The target is an AraC/XylS-type helix-turn-helix domain-containing protein from Actinomycetes, and the binder is a nanobody, numbered sequentially rather than by an antibody scheme. All structures and outcomes here are computed predictions about the interface, not measurements.

Target sequence: MVSVILDFIDLHLTDADLSPKTIARAHHISVRYLHRLFKEGGTTVGRWIQHRRLEGCRRALTFRRWENVTIGAVANRWGFQSAAHFSRVFRAAYGMSPQEWRETVGHGCQPIRG

Starting design: QVQLVESGGGLVQAGGSLRLSCAASRRLFEFAFMAWFRQAPGKEREFVAKINVVIGTTTYGDSVKGRFTISRDNAEYLVYLQMDSLKPEDTAVYYCAAGGAPLGFYHSLYFDYWGQGTQVTVSS

Modelled complex:
């Protein structure tokens, strides 16, 4: 059950209507039961979705084909509406800003410090 | 297809040391974070250590702070766990894990890729 739900989230990650309600409906379970499944895994549905969206952005900023796309456009692609909010949560997750990530990792895979 | 292969496990006396290695089939920065977990029989998988492979910051589980050190070699796609001052309580299967797990998240759910594990046995 949990793995099927995780795969569903990844497949629908960029959908604006992805939510606990739509996930629960798609799997014929209650929202309460859905939250319990994620709580047993040490997280919440909302935190998981944000984690997967942040990973989508980080991977996009790693590949050169995205180097001419604004940070805001990358964030919007994965469902972040506020550039300021995106920058804060990205830095909290990865230790640097989205722009810093693209400039260091996206330009040839050299770490800032080894 | 991502592969992680652990090595360096074995039998060691209490107070001794071991160094575990994890070889990745992909460049480490493709994952952002590399980590070690361990699992003793009948217990849940426990977070041991995590490293941000780009900036080098590290985080440790409370039970291993000061005794274990995680490090990486980005050029060789390797992650290490230096384990010093080993105790019988450190006996477990040790797993290498990879993923873009955010800072502050240490649960195994946040890691996408796992090795098969290597046994570490610490005898009294």
């Amino acid at each position: 059950m949990v793995s099927v739900i995780l795969d569903f989230i990844d497949l629908h990650l960029t959908d604006a209507d992805l939510s606990p309600k739509t996930i629960a409906r798609a799997h014929h379970i209650s929202v309460r039961y859905l939250h319990r499944l994620f709580k047993e895994g040490g997280t919440t549905v909302g935190r998981w979705i944000q984690h997967r969206r942040l990973e989508g952005c980080r991977r996009a900023l790693t590949f050169r084909r995205w180097e001419n796309v604004t940070i805001g456009a990358v964030a919007n692609r994965w469902g972040f509406q506020s550039a300021a909010h995106f920058s804060r949560v990205f830095r909290a997750a990865y230790g640097m800003s989205p722009q810093e990530w693209r400039e260091t990792v996206g330009h040839g895979c050299q770490p800032i410090r080894g | 297809q991502v592969q992680l292969v652990e090595s360096g496990g074995g039998l060691v006396q209490a107070g001794g040391s071991l160094r575990l290695s994890c070889a990745a089939s992909r460049r480490l920065f493709e994952f952002a974070f590399m980590a070690w977990f361990r699992q003793a029989p009948g217990k849940e998988r426990e977070f041991v250590a995590k490293i941000n492979v780009v900036i080098g910051t590290t985080t440790y589980g409370d039970s291993v702070k000061g005794r274990f050190t995680i490090s990486r070699d980005n050029a060789e796609y390797l992650v290490y766990l230096q384990m010093d001052s080993l105790k019988p309580e450190d006996t477990a299967v040790y797993y290498c894990a990879a993923g873009g797990a955010p800072l502050g998240f240490y649960h195994s759910l946040y890691f996408d890729y796992w090795g098969q594990g290597t046994q570490v046995t610490v005898s009294s």

The nanobody starts with all three CDR loops on the target. CDR1 lies against the target's R58, Y94 and W101, CDR2 covers its Y94 to M96, and CDR3 reaches across its G41, T43, W48 and H51. Each variant changes the template, the best design so far.

## Variant 1

Q: Binder F31 grazes the target's R58, and binder G100 its H51, E55 and Y94. What do F31→Y and G100→Y do?

A: The variant is expected to be a much weaker binder, and cannot be placed reliably. Position 100 may lack room for a ring, though either change could be responsible.

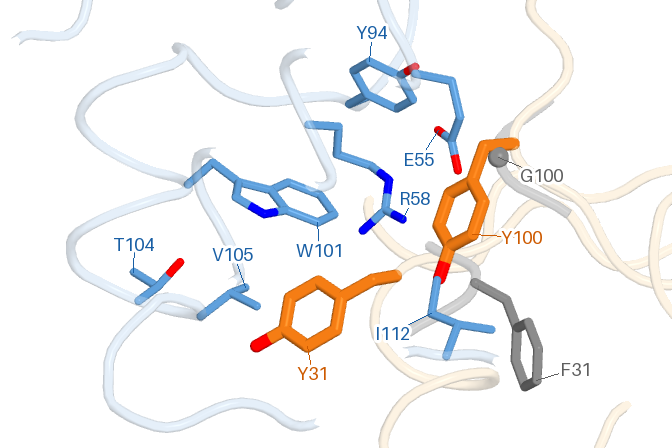
G100→Y and F31→Y near target E55, R58 and Y94, with old side chains gray, new ones orange and target residues blue. These views use one predicted model apiece and draw its polar contacts as dashes; the text counts only contacts that most of the models share.

## Variant 2

Q: Binder V53 has no lasting contact, while H107 rests on the target's G41. How do V53→M and H107→Y fare?

A: The calculation strongly disfavors them. No dependable pose emerges, so contacts cannot explain why.

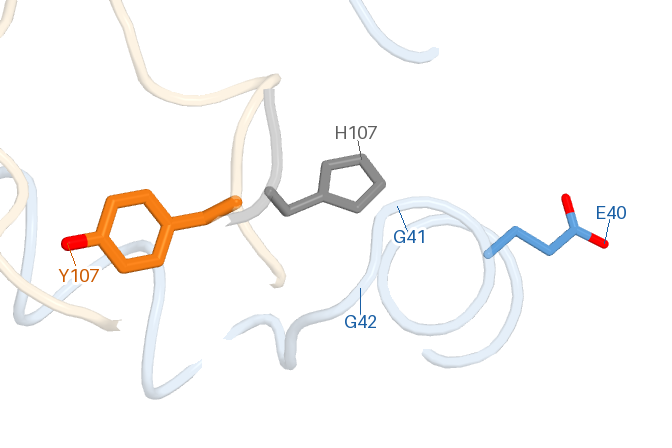
H107→Y near target E40, G41 and G42, with the variant laid onto the template's pose.

## Variant 3

Q: Binder L103 brushes the target's A92 and A93, and D112 forms a salt bridge with target R52, close to the like-charged E55. What about L103→I and D112→R?

A: These changes are expected to enhance affinity, and become the template. I103 lies against target A93 and Y94, with a backbone hydrogen bond to A93. R112 pairs with target D10 but sits near R52, and binder I55 leaves target G95. Since position 112 trades one charge conflict for another, the closer fit at 103 may be the gain.

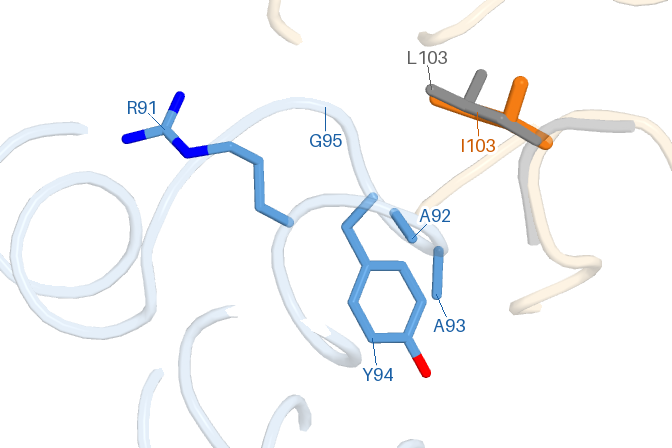
L103→I beside target A92, A93 and Y94.

## Variant 4

Q: Binder F29 leans on the target's V105, and F105 on its R47. What follows from F29→S and F105→W?

A: A weaker binder is expected. S29 only skims the target, and W105 adds target H51 while binder Y110 loses it. The larger ring may compete with its neighbor in this setting, but the changes are not tested separately.

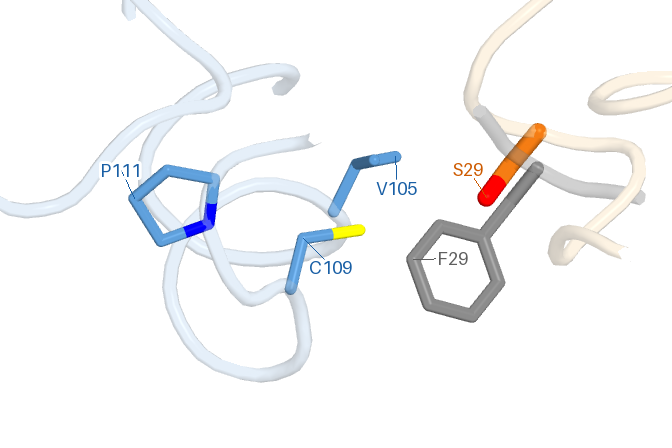
F29→S near target V105, C109 and P111.

## Variant 5

Q: Binder R27 touches the target's P111, and H107 hydrogen-bonds to the backbone of target G41. Where do R27→Q and H107→N lead?

A: They are expected to reduce affinity sharply. The complex is too uncertain to show which change matters.

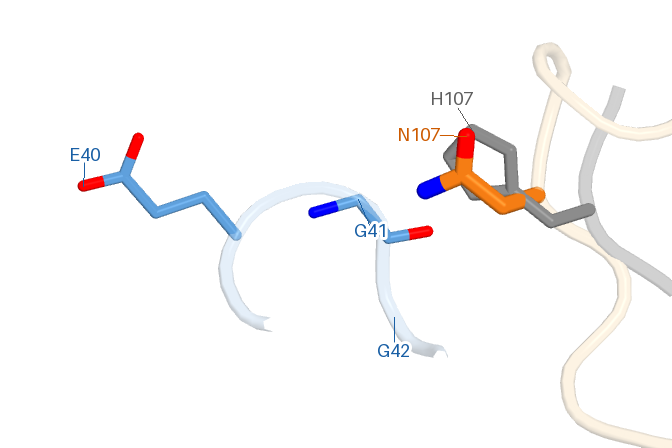
H107→N near target E40, G41 and G42.

## Variant 6

Q: Binder G100 lightly meets the target's H51, E55 and Y94, and L109 sits against its W48. How do G100→I and L109→M compare?

A: The pair is heavily disfavored by the calculation. The nanobody shifts, with I100 against target R52 and E55 and M109 against V2. Despite new contacts at target G41 and T43, binder A32, P102 and I103 lose interactions with A93 and Y94. Bulk at 100 plausibly pushes the loop off that patch.

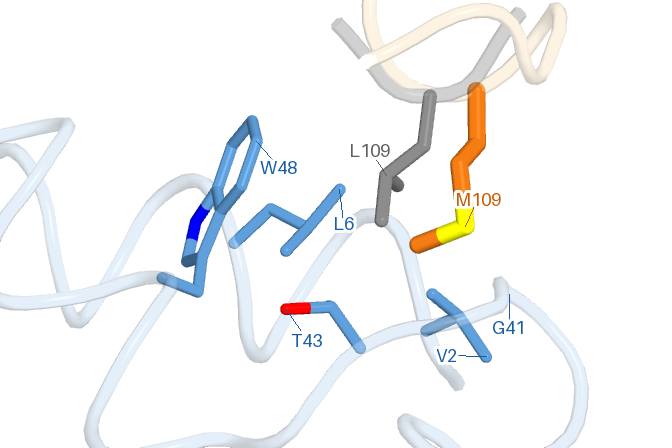
L109→M among target V2, L6, T43 and W48.

## Variant 7

Q: Binder V54 nestles against the target's M96, W101 and V105, and I103 holds its A93 and Y94. What happens with V54→F and I103→R?

A: Affinity is expected to fall. In a shifted pose, F54 meets target R58, Y94 and W101, while R103 loses the backbone bond and approaches target R47. Repulsion between those arginines and crowding by the ring are both plausible causes.

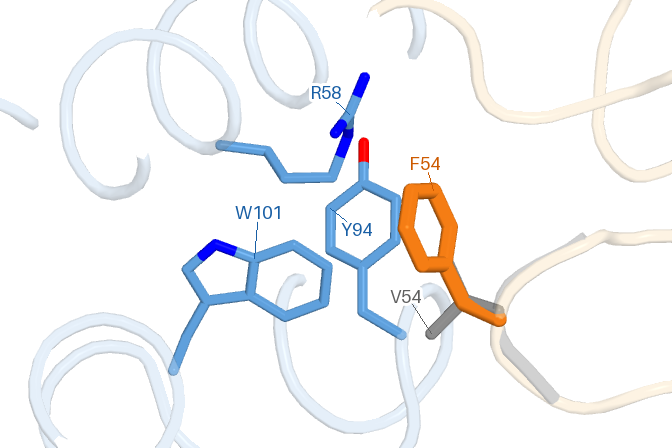
V54→F near target R58, Y94 and W101, with the old binder laid onto the new pose.

## Variant 8

Q: Binder N52 hydrogen-bonds to the target's Y94 backbone, F105 touches its R47, R112 pairs with its D10, and Y113 has no steady partner. What do N52→Q, F105→W, R112→D and Y113→F bring?

A: This variant is expected to be a stronger binder, and is the new template. Q52 keeps the hydrogen bond, W105 spans target T43 and R47, D112 regains target R52, and F113 stays clear. Binder I55 returns to target G95. Broader packing and an acid facing arginine may both help, but neither is isolated.

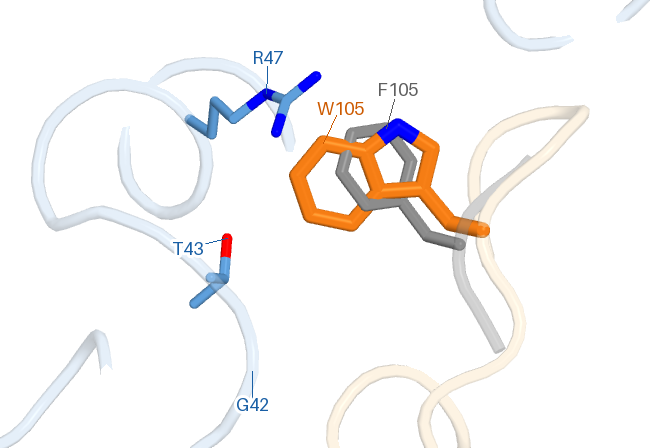
F105→W beside target G42, T43 and R47.

## Variant 9

Q: Binder F29 lies on the target's V105 and C109, and F33 grazes its A93 and Y94. What is the effect of F29→S and F33→S?

A: The calculation favors the pair, which is carried forward. S29 touches only lightly and S33 has no stable contact. Binder Q52 loses its hydrogen bond, and W105 and Y110 pack less against target T43. The contacts do not explain the gain. F29→S also appeared in the disfavored variant 4, so context seems to matter.

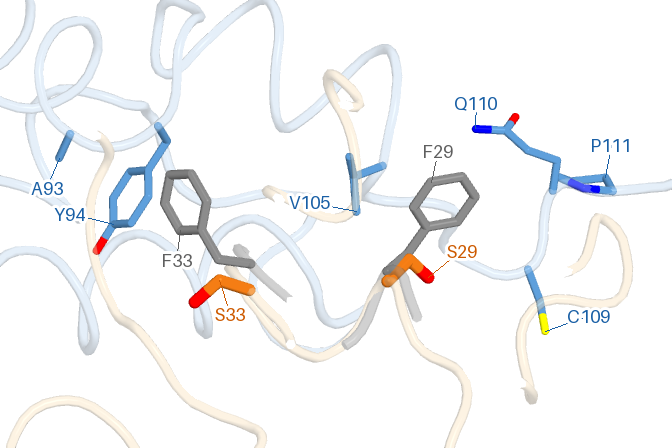
F29→S and F33→S near target A93, Y94, V105 and C109.

## Variant 10

Q: Binder I55, P102 and L109 touch the target's G95, A93 and W48, respectively. Binder Y110 hydrogen-bonds to its T43 and lies against W48 and H51. What comes of I55→Y, P102→F, L109→S and Y110→N?

A: A far weaker binder is expected, with no trustworthy pose. Small polar residues probably cover target W48 poorly, though the added rings could also interfere.

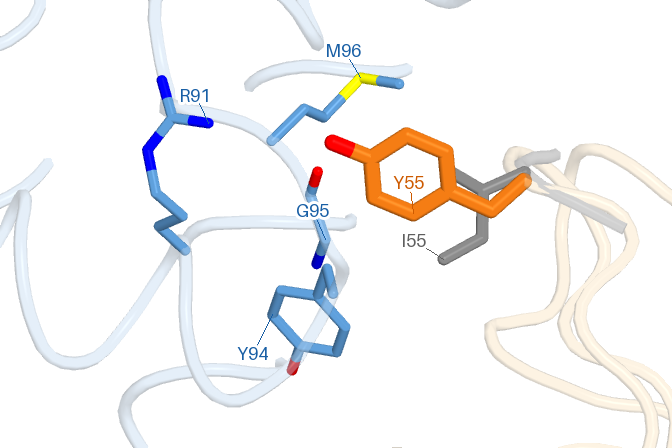
I55→Y near target Y94, G95 and M96, with the variant laid onto the template's pose.

## Variant 11

Q: Binder G100 skims the target's H51, E55 and Y94, and P102 rests on its A93. How do G100→M and P102→W turn out?

A: They are expected to reduce affinity greatly, and the model finds no convincing placement. Glycine and proline probably shape this stretch of CDR3 in ways that bulky residues cannot.

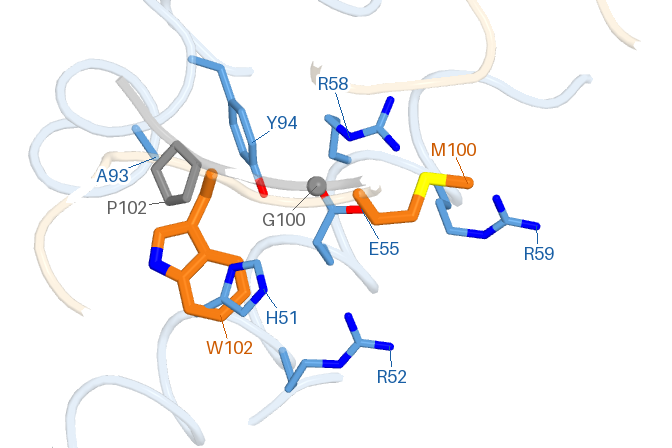
P102→W and G100→M near target H51, E55, A93 and Y94, with the variant laid onto the template's pose.

## Variant 12

Q: Binder L109 and Y110 share the target's W48, and Y110 also engages its T43 and H51. What about L109→V and Y110→I?

A: The calculation disfavors them by a wide margin. V109 still reaches target W48, but I110 only brushes W48 and H51 and has no hydroxyl for T43. Losing the tyrosine is the likelier cause.

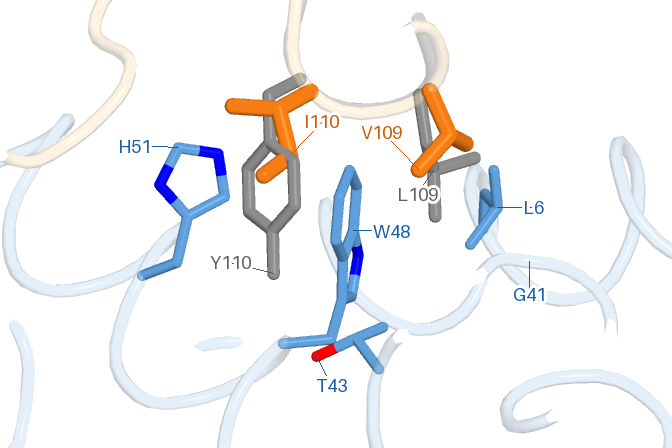
L109→V and Y110→I near target T43, W48 and H51.

## Variant 13

Q: Binder A32 tucks against the target's R58 and Y94, and L109 against its W48. What do A32→P and L109→S do?

A: Much lower affinity is expected, and the pose is unresolved. Proline may distort CDR1, and serine gives up nonpolar surface beside a tryptophan.

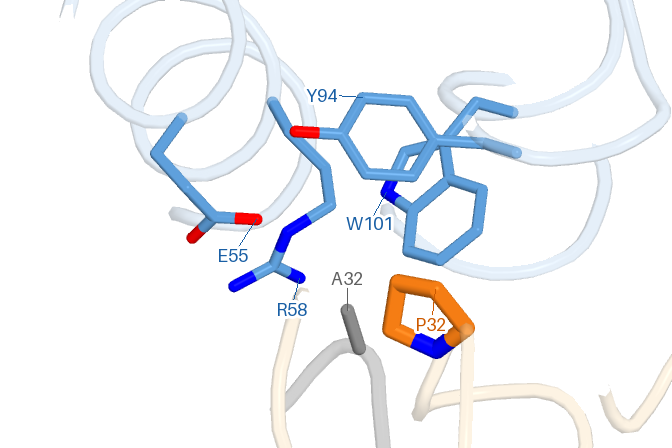
A32→P near target R58, Y94 and W101.

## Variant 14

Q: Binder F31 brushes the target's R58, and I55 lies over its G95. How do F31→L and I55→L fare?

A: The variant is expected to be a weaker binder. Both leucines keep the earlier contacts, which leaves the loss unexplained.

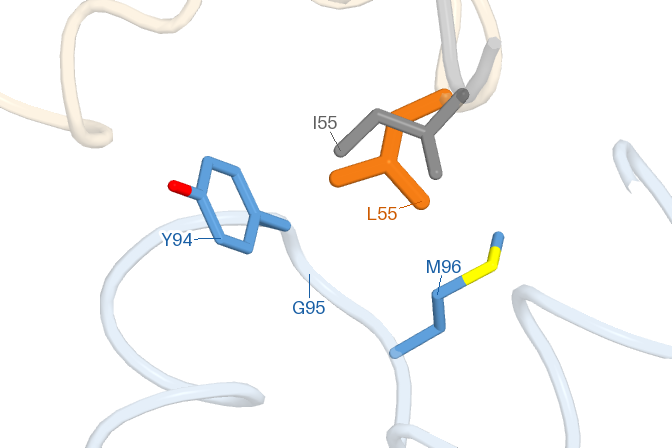
I55→L beside target Y94, G95 and M96.

## Variant 15

Q: Binder S29 touches the target lightly, E30 bonds through its backbone to target R58 and meets F63, A32 fits against R58 and Y94, and H107 bonds to G41. What follows from S29→F, E30→F, A32→W and H107→D?

A: The set is strongly disfavored by the calculation. The pose moves, neither phenylalanine finds a steady partner, and W32 and D107 make only glancing contact. Tryptophan may be too large for the alanine's niche.

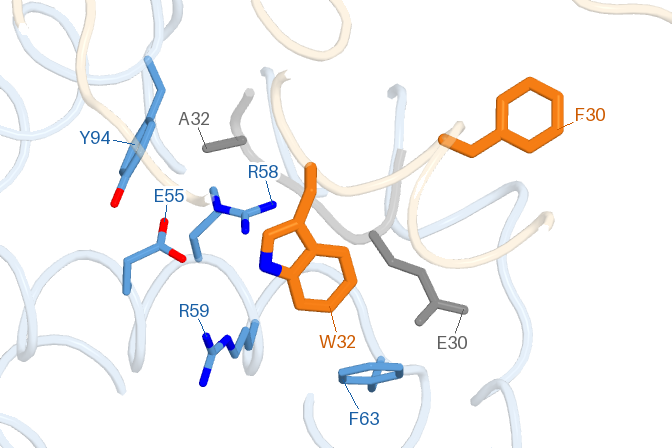
A32→W and E30→F near target R58, F63 and Y94.

## Variant 16

Q: Binder E30 engages the target's R58 and F63, and I103 its A93 and Y94. Where do E30→I and I103→V lead?

A: They are expected to reduce affinity. Both backbone bonds survive, but the shorter V103 no longer reaches target Y94. That may account for the loss, as may removing an acid near target R58.

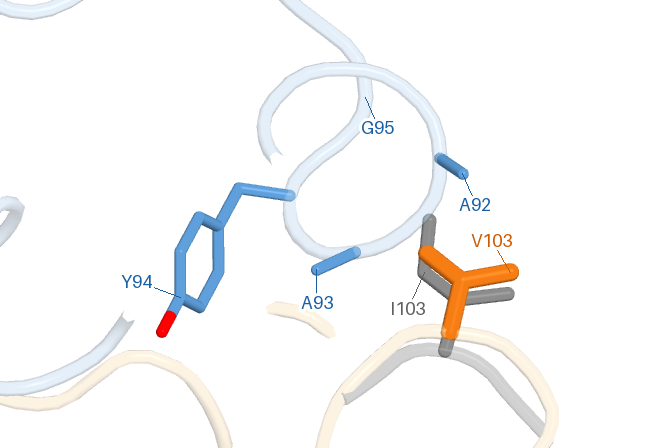
I103→V beside target A92, A93 and Y94.

## Variant 17

Q: Binder S33 has no stable contact, and H107 rests on the target's G41 and bonds to its backbone. What happens with S33→F and H107→R?

A: A stronger binder is expected, and the changes are kept. F33 grazes target A93 and Y94, while R107 has no lasting partner. The pose shifts, and binder P102 and I103 leave target A93. In exchange, binder Q52 bonds to the target's Y94 backbone again, I55 reaches M96, and the A101 backbone bonds to H51. The gain probably comes from this reseating, which cannot be assigned to either change alone.

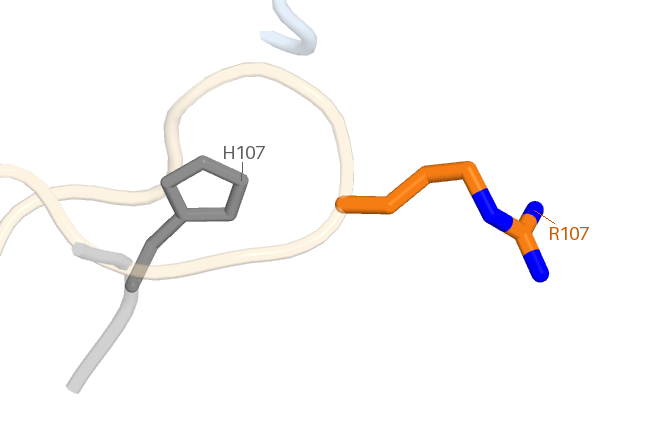
H107→R, with the old binder laid onto the new pose and no target residue close enough to draw.

## What the target wants

Variant 17 is the best design overall, with a confidently modelled interface and a predicted affinity far above the start. It carries F29→S, N52→Q, L103→I, F105→W, H107→R and Y113→F.

Final design: QVQLVESGGGLVQAGGSLRLSCAASRRLSEFAFMAWFRQAPGKEREFVAKIQVVIGTTTYGDSVKGRFTISRDNAEYLVYLQMDSLKPEDTAVYYCAAGGAPIGWYRSLYFDFWGQGTQVTVSS

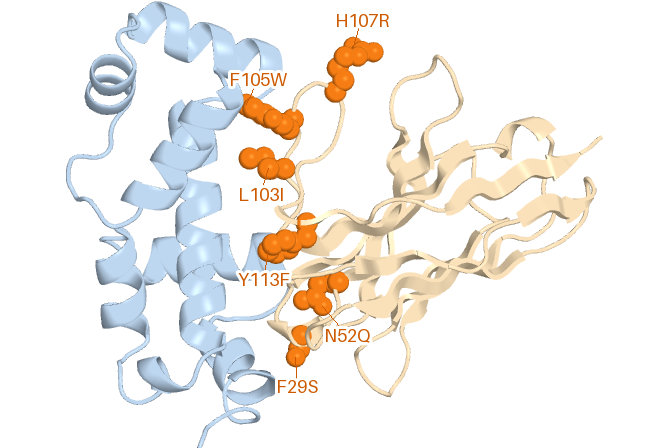
The final complex, with the target pale blue, the binder pale orange and side chains that differ from the start as orange spheres.

In CDR1 and CDR2, the predictions favor a small binder residue at 32 against the target's R58 and Y94, with the backbone of binder E30 bonded to R58. They also favor an amide at 52 for the target's Y94 backbone, and branched nonpolar residues, V54 and I55, around its M96.

In CDR3, they favor compact residues from 100 to 102, followed by nonpolar and aromatic cover for the target's helical surface. Binder I103 ends up against target W48 and H51, and W105 among V2, L6, F38 and W48. Binder Y106 bonds to the backbones of target L37 and G41, Y110 rests on W48, and the acidic D112 pairs with target R52.

The predictions argue against bulk at binder positions 32, 100 and 102, and against replacing L109 or Y110. These changes always came with others, so they are cautions about combinations rather than rules for single residues.